# Side-chain substitutions in a minibinder against NrdH-redoxin

A tyrosine on a β-strand marks the binding site on NrdH-redoxin from Micromonospora. Beside it runs a helix bearing alanines, leucines and charged residues, and a 63-residue, three-helix minibinder is modelled across both. All structures and binding outcomes here are computed, not measured.

Target sequence: MTAKNLSHHDALVVYGTGWCPDVRRSRALLDRAGIAYTYVDLDEDEAATELVRRLQRGRRRIPTLLWPDGSLLVEPTDDQLRAHLNSCGDIGTRR

Starting binder: SNSEEDRAEIEKILKLIEELIAEKGLTAGQVPKVYEEVKKENGSGKSMLAIYKALYEKLKKLS

Predicted structure:
């Protein structure tokens, strides 16, 4: 079993909606970094949508990224996302 | 019967979840993590209220 198999099953979850530029930008960064994640479309999950709103004081801020350790980023910049990935020690270096 | 009663019950359970988060000091990520577990266990066909009740019960059991 590879280390990536555990990451895939308990992998990063990305909450987003349809065509959202910020969601696409964060997903592109994750794809380039080789990070596995599960995408949850909030338009298809009303319970997740309401829960996200409650955690975010009434707004549905997207993307919302949830790591298996329970850490969470909301609407991160690319720099914030990269920094979090580096601190997790779970991203493979591209080199 | 109408969706107002369901909405009132959903509001009540979400408020209970919020109180539990504060009481146990749960982090912002722990709740969605447990939610994703509940979603897997209950499948995609369950009502919103059923999912939240299951979430509440799981969060109660965290030590």
């Amino acid at each position: 079993m590879t280390a990536k198999n555990l990451s895939h099953h308990d992998a990063l979850v990305v909450y987003g909606t349809g065509w959202c530029p910020d969601v696409r930008r964060s997903r592109a960064l994750l794809d380039r970094a080789g990070i596995a994640y599960t995408y949850v479309d909030l338009d298809e999950d009303e319970a997740a949508t309401e829960l996200v709103r409650r955690l975010q004081r009434g707004r549905r801020r997207i993307p919302t990224l949830l790591w298996p350790d329970g850490s969470l980023l909301v609407e991160p910049t690319d720099d914030q996302l990269r920094a979090h990935l580096n601190s997790c020690g779970d991203i493979g270096t591209r080199r | 019967s109408n969706s107002e009663e369901d909405r009132a019950e959903i509001e009540k359970i979400l408020k209970l979840i919020e109180e539990l988060i504060a009481e146990k000091g749960l982090t912002a990520g722990q709740v969605p993590k447990v939610y994703e577990e509940v979603k897997k266990e209950n499948g995609s066909g369950k009502s919103m209220l059923a999912i939240y009740k299951a979430l509440y019960e799981k969060l109660k059991k965290l030590s």

Each step makes substitutions in the working design, the best binder so far, and is judged against it.

## 1. L14Q

Binder Leu14, in helix 1, rests against target Glu50 and Arg54. What L14Q produces is much weaker predicted binding. No reliable pose emerges. Leucine probably covers the aliphatic stems of these charged residues better than polar glutamine can.

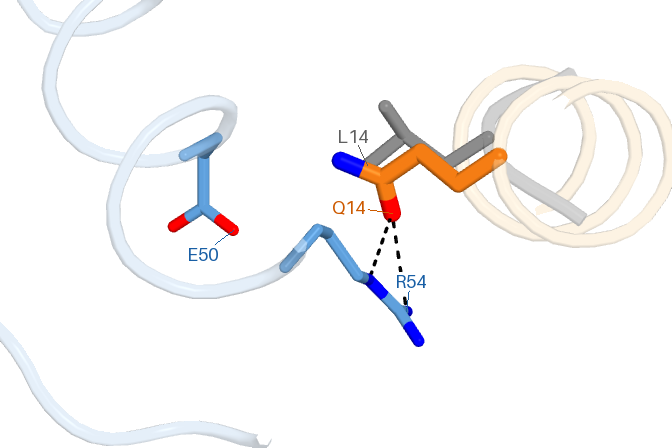
L14Q beside target Glu50 and Arg54, with the old side chain gray, the new one orange and target residues blue. Only one of the repeated predictions is pictured each time, with dashes for its possible hydrogen bonds; the text goes by what most predictions agree on, which may be fewer bonds.

## 2. L14E/E36F/M48S

Besides Leu14, this step replaces binder Glu36 (helix 2), which hydrogen-bonds to and lies against target Tyr15, and binder Met48 (helix 3), which covers target Glu46, Ala47 and Glu50. The variant is predicted to be a far weaker binder than the working design. Its placement is uncertain, but lost nonpolar surface and a lost hydrogen bond could both contribute.

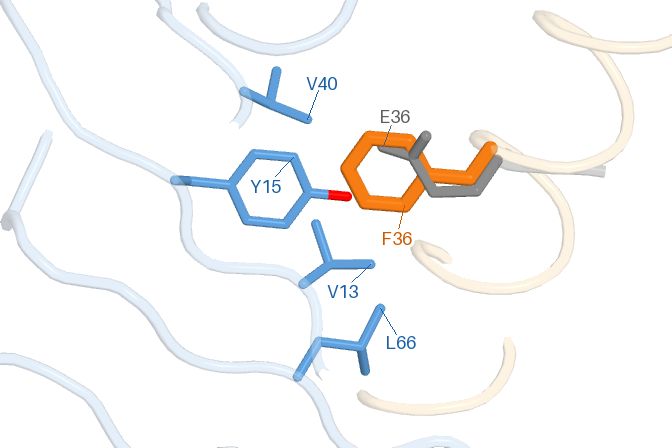
E36F, overlaid on the earlier pose, near target Val13, Tyr15, Val40 and Leu66.

## 3. E18K/Q30M

Here the substitutions fall on binder Glu18, salt-bridged to target Arg54, and binder Gln30, which grazes target Gly70. Modelled binding is greatly diminished. No dependable complex results. Lysine may be repelled by the arginine, though its effect cannot be separated from the methionine's.

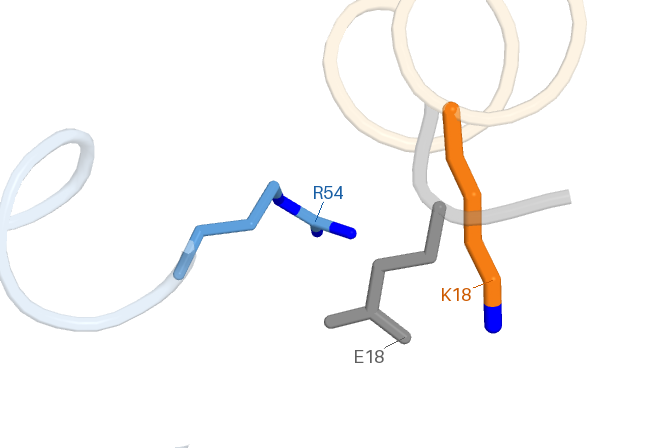
E18K beside target Arg54.

## 4. M48T

Binder Met48 spans target Glu46, Ala47 and Glu50. With M48T, predicted binding goes down. Threonine reaches only the alanine, suggesting that a short, branched side chain cannot match methionine's coverage of the target helix.

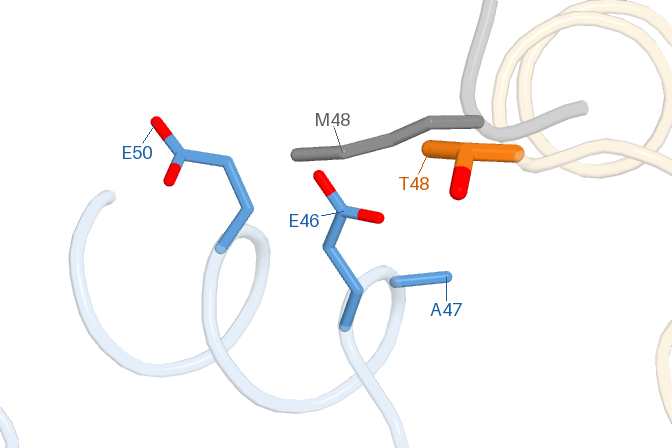
M48T with target Glu46, Ala47 and Glu50.

## 5. P32W/Y35I/K39Y

In helix 2, binder Pro32 meets target Leu55 and Leu66. Binder Tyr35 lies on target Ala47, Ala48 and Leu51, hydrogen-bonding to target Asp45 and the Ala48 backbone, while binder Lys39 pairs with the same aspartate. These substitutions produce much weaker computed binding. The pose is unresolved, and crowding by tryptophan or loss of the salt bridge are among the possible causes.

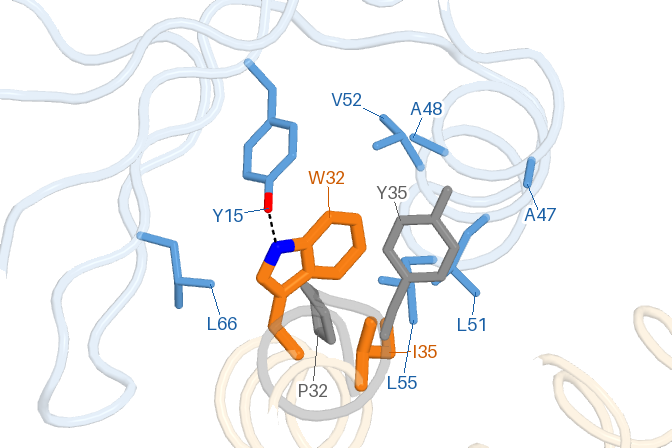
P32W and Y35I among target Tyr15, Ala48, Leu51, Leu55 and Leu66.

## 6. R7P/Y35A/Y52F

Binder Tyr35 changes together with Arg7, salt-bridged to target Glu50, and binder Tyr52, which touches target Ala47 and hydrogen-bonds to its backbone. This variant is a weaker predicted binder than the working design. Its contacts cannot be assigned. Proline may distort helix 1, while alanine removes a ring and phenylalanine a hydroxyl.

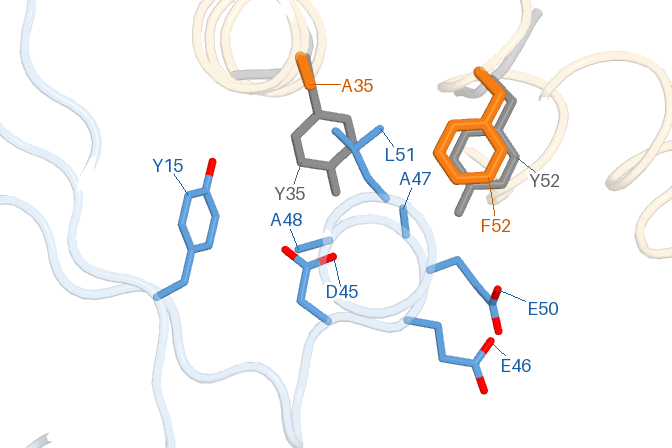
Y52F and Y35A near target Asp45, Ala47, Ala48 and Leu51.

## 7. M48Q/L55N

This step examines amides in place of binder Met48, on the target helix, and binder Leu55, which contacts target Leu51. Predicted binding is sharply diminished. No trustworthy pose is found, plausibly because helix 3 needs a nonpolar face here.

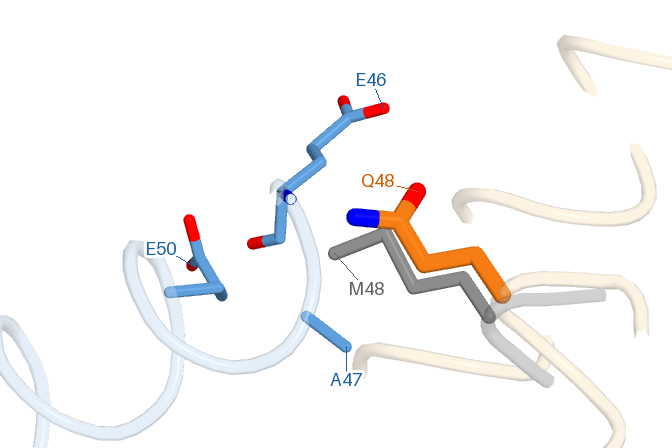
M48Q, overlaid on the earlier pose, with target Glu46, Ala47 and Glu50.

## 8. E36Y/M48F/Y52V

Binder Glu36 engages target Tyr15, while binder Met48 and Tyr52 share target Ala47. With all three replaced, computed binding goes down steeply. The geometry is uncertain. The new rings may fit poorly, and valine cannot supply tyrosine's hydrogen bond.

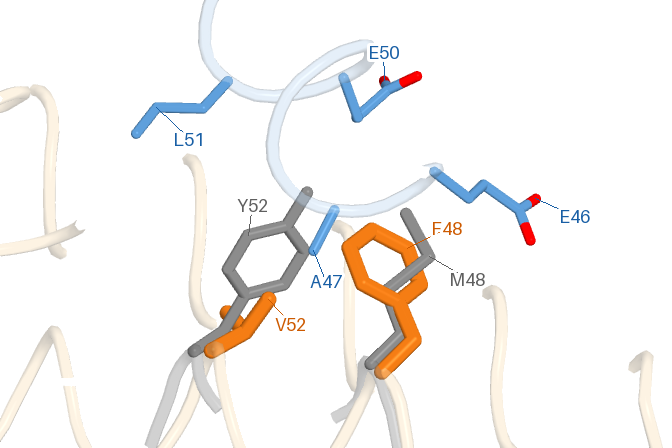
M48F and Y52V, overlaid on the earlier pose, near target Glu46, Ala47, Glu50 and Leu51.

## 9. R7Y/E36R

Binder Arg7 and Glu36 make polar contacts with target Glu50 and Tyr15, respectively. What R7Y/E36R produces is weaker predicted binding. Without a reliable pose, disruption of either contact remains a possible explanation.

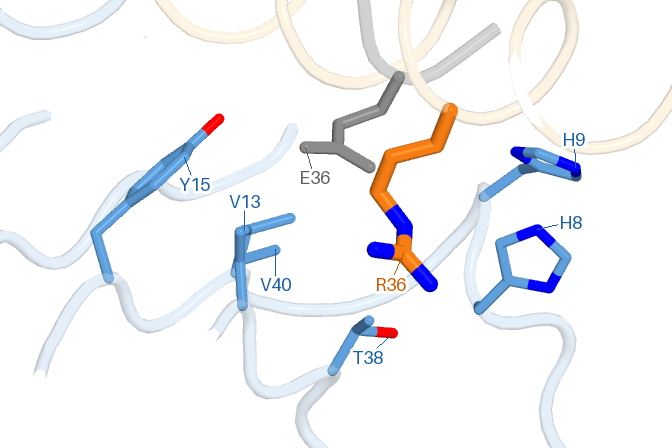
E36R near target His8, His9, Val13 and Tyr15.

## 10. A28G/K33Q/Y35D

Binder Ala28 brushes target Leu55 and Leu72, binder Lys33 hydrogen-bonds to the backbone of target Pro68, and binder Tyr35 covers the target helix. The variant is modelled as a much weaker binder than the working design. It has no settled placement. Aspartate would bring negative charge near target Asp45, and glycine may loosen helix 2.

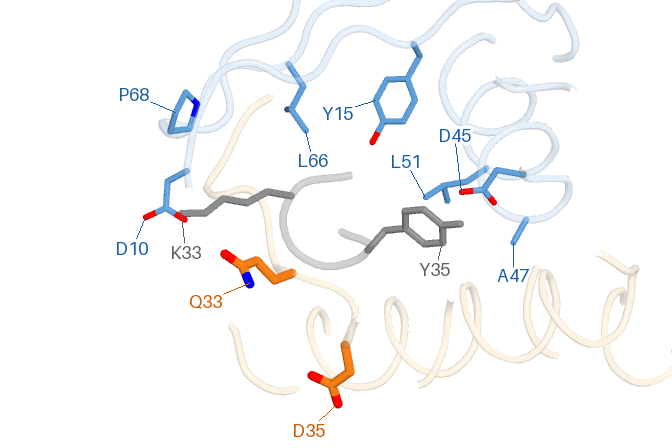
Y35D and K33Q, overlaid on the earlier pose, near target Asp45, Leu51 and Pro68.

## 11. L14R/E36Q

Here binder Leu14, against target Glu50 and Arg54, changes alongside binder Glu36, the partner of target Tyr15. Expected binding is greatly diminished. The new contacts are unknown, although placing one arginine opposite another is probably unfavorable.

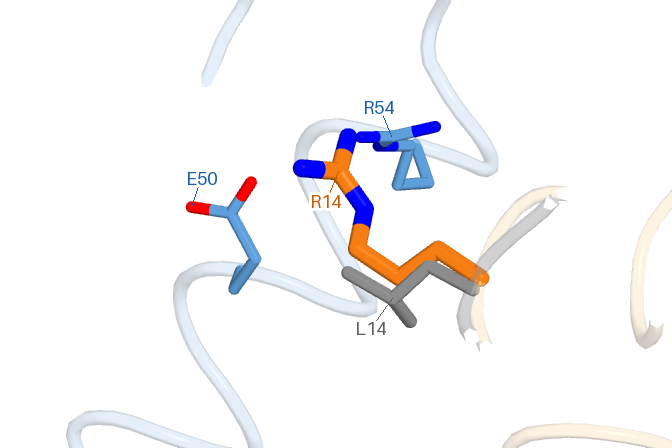
L14R, overlaid on the earlier pose, beside target Glu50 and Arg54.

## 12. K39F/L55K

Binder Lys39 pairs with target Asp45, and binder Leu55 touches target Leu51. With K39F/L55K, predicted binding drops sharply. No credible pose appears. Both substitutions seem mismatched, setting a nonpolar ring by a carboxylate and a charge by a leucine.

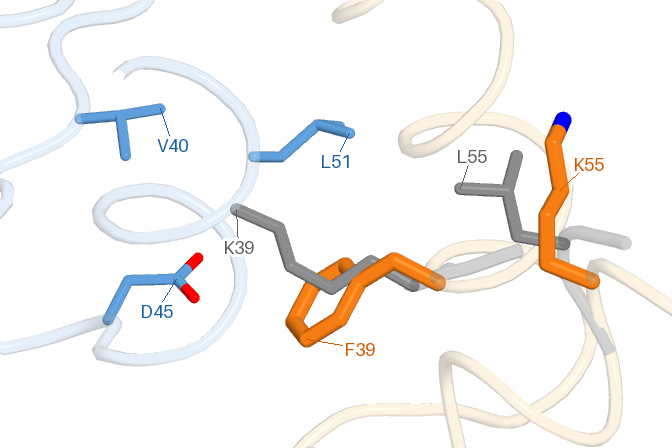
K39F and L55K, overlaid on the earlier pose, with target Val40, Asp45 and Leu51.

## 13. A28M/K33L/Y35F

The working design is still the starting sequence, in which binder Ala28 scarcely reaches the target and binder Lys33 and Tyr35 hydrogen-bond to it. These substitutions produce tighter predicted binding, and all are carried forward.

Binder Met28 now rests on target Leu55, and binder Leu33 on target Leu66 and Pro68. Binder Phe35 keeps the ring's contacts with target Ala47, Ala48 and Leu51. Added nonpolar contact appears to outweigh the lost hydrogen bonds, though no single substitution can be credited. Step 10 put glycine and polar residues at the same positions, with the opposite result.

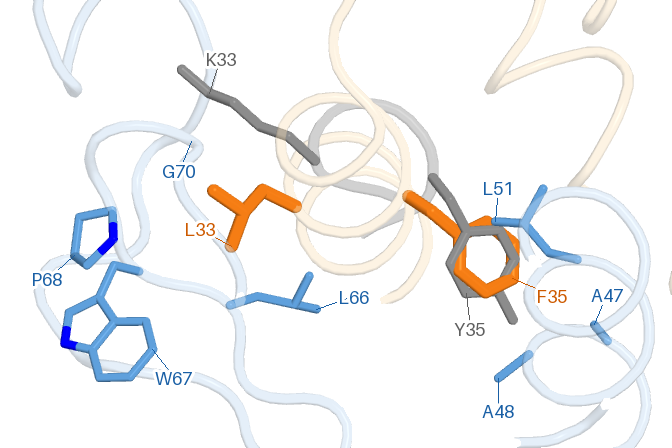
Y35F and K33L with target Ala47, Ala48, Leu51, Leu66 and Pro68.

## 14. E36T

Binder Glu36 lies against target Tyr15 and hydrogen-bonds to it, but also sits near the like charge of target Asp45. The E36T variant is predicted to be a far weaker binder than the working design and is set aside.

Threonine keeps the hydrogen bond and touches target Val13, while binder Leu33 gains contact with target Trp67. Packing against the tyrosine is lost, however, suggesting that glutamate's longer side chain is worth more than relief from charge repulsion.

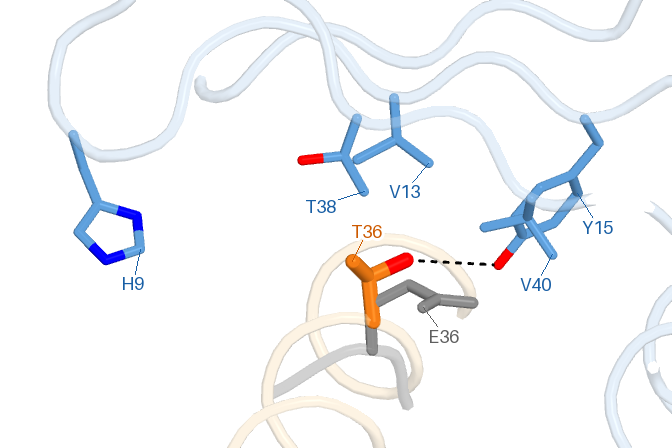
E36T near target Val13, Tyr15 and Val40.

## 15. N2P/K53R

This step examines binder Asn2, in the N-terminal loop, and binder Lys53, in helix 3, neither in steady contact with the target. Computed binding is enhanced, and both substitutions are kept. Binder Pro2 only skims target Glu46, and binder Arg53 makes no lasting contact, so the contacts do not explain the gain.

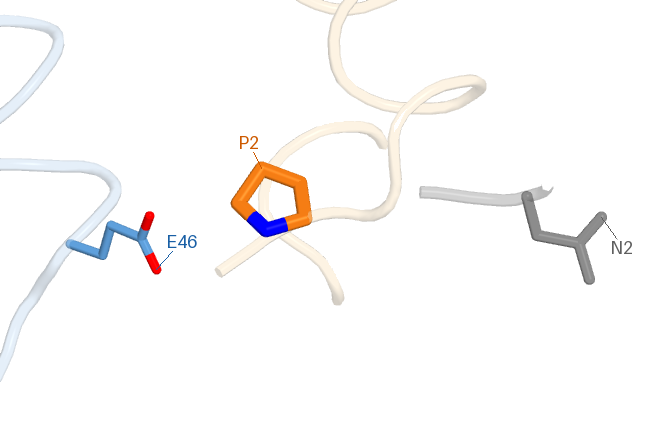
N2P near target Glu46, with the old binder overlaid on the new pose.

## 16. P32L

In the working design, binder Pro32 contacts target Tyr15, Leu55 and Leu66. With P32L, predicted binding goes up, and the substitution is retained.

Leucine keeps those partners and adds target Leu51, while binder Leu33 gains target Gly70. Binder Glu37, Tyr52 and Leu62 lose contact with target His8, Glu50 and Leu6, respectively. Leucine probably fills the nonpolar space between the target's helix and strands more fully, and removing proline may also steady helix 2.

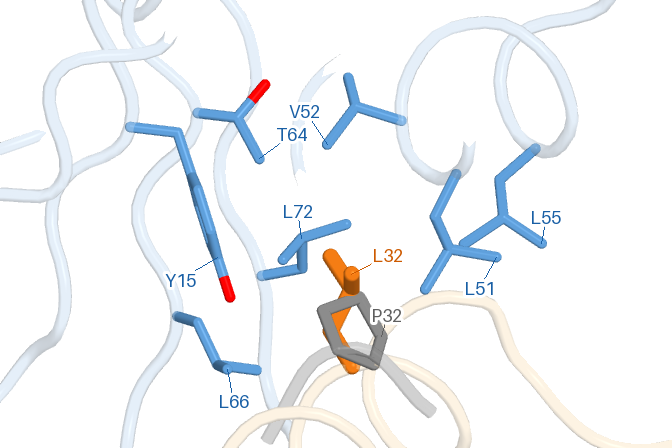
P32L among target Tyr15, Leu51, Leu55 and Leu66.

## What the target wants from a binder

The best design carries N2P/A28M/P32L/K33L/Y35F/K53R. Its interface is modelled with confidence, and its predicted binding is far stronger than that of the starting design.

Final binder: SPSEEDRAEIEKILKLIEELIAEKGLTMGQVLLVFEEVKKENGSGKSMLAIYRALYEKLKKLS

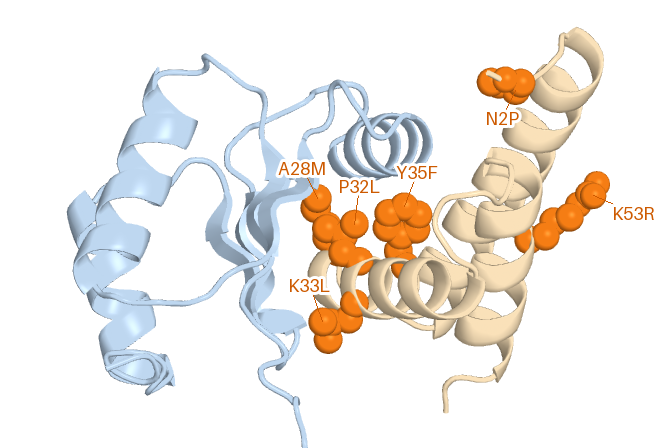
The final complex, with the target pale blue, the binder pale orange and side chains that differ from the start as orange spheres.

The predictions favor a hydrophobic face on binder helix 2, where Met28, Val31, Leu32, Leu33 and Phe35 cover the patch around target Leu51, Leu55 and Leu66. On binder helix 3, they favor keeping long, flexible Met48, hydrogen-bonding Tyr52 and nonpolar Leu55 against the target helix.

Around this core, the favored design sets binder Glu36 against target Tyr15 and binder Lys39 opposite target Asp45. Binder Glu11 and Glu18 form salt bridges with target Arg54, with binder Leu14 alongside.

The clearest substitutions to avoid are glutamine at binder position 14 and threonine at 36 or 48, each tested alone. Combined substitutions also argue, less directly, against reversing the charge at binder position 18, removing it at 39, or introducing one at 35 or 55.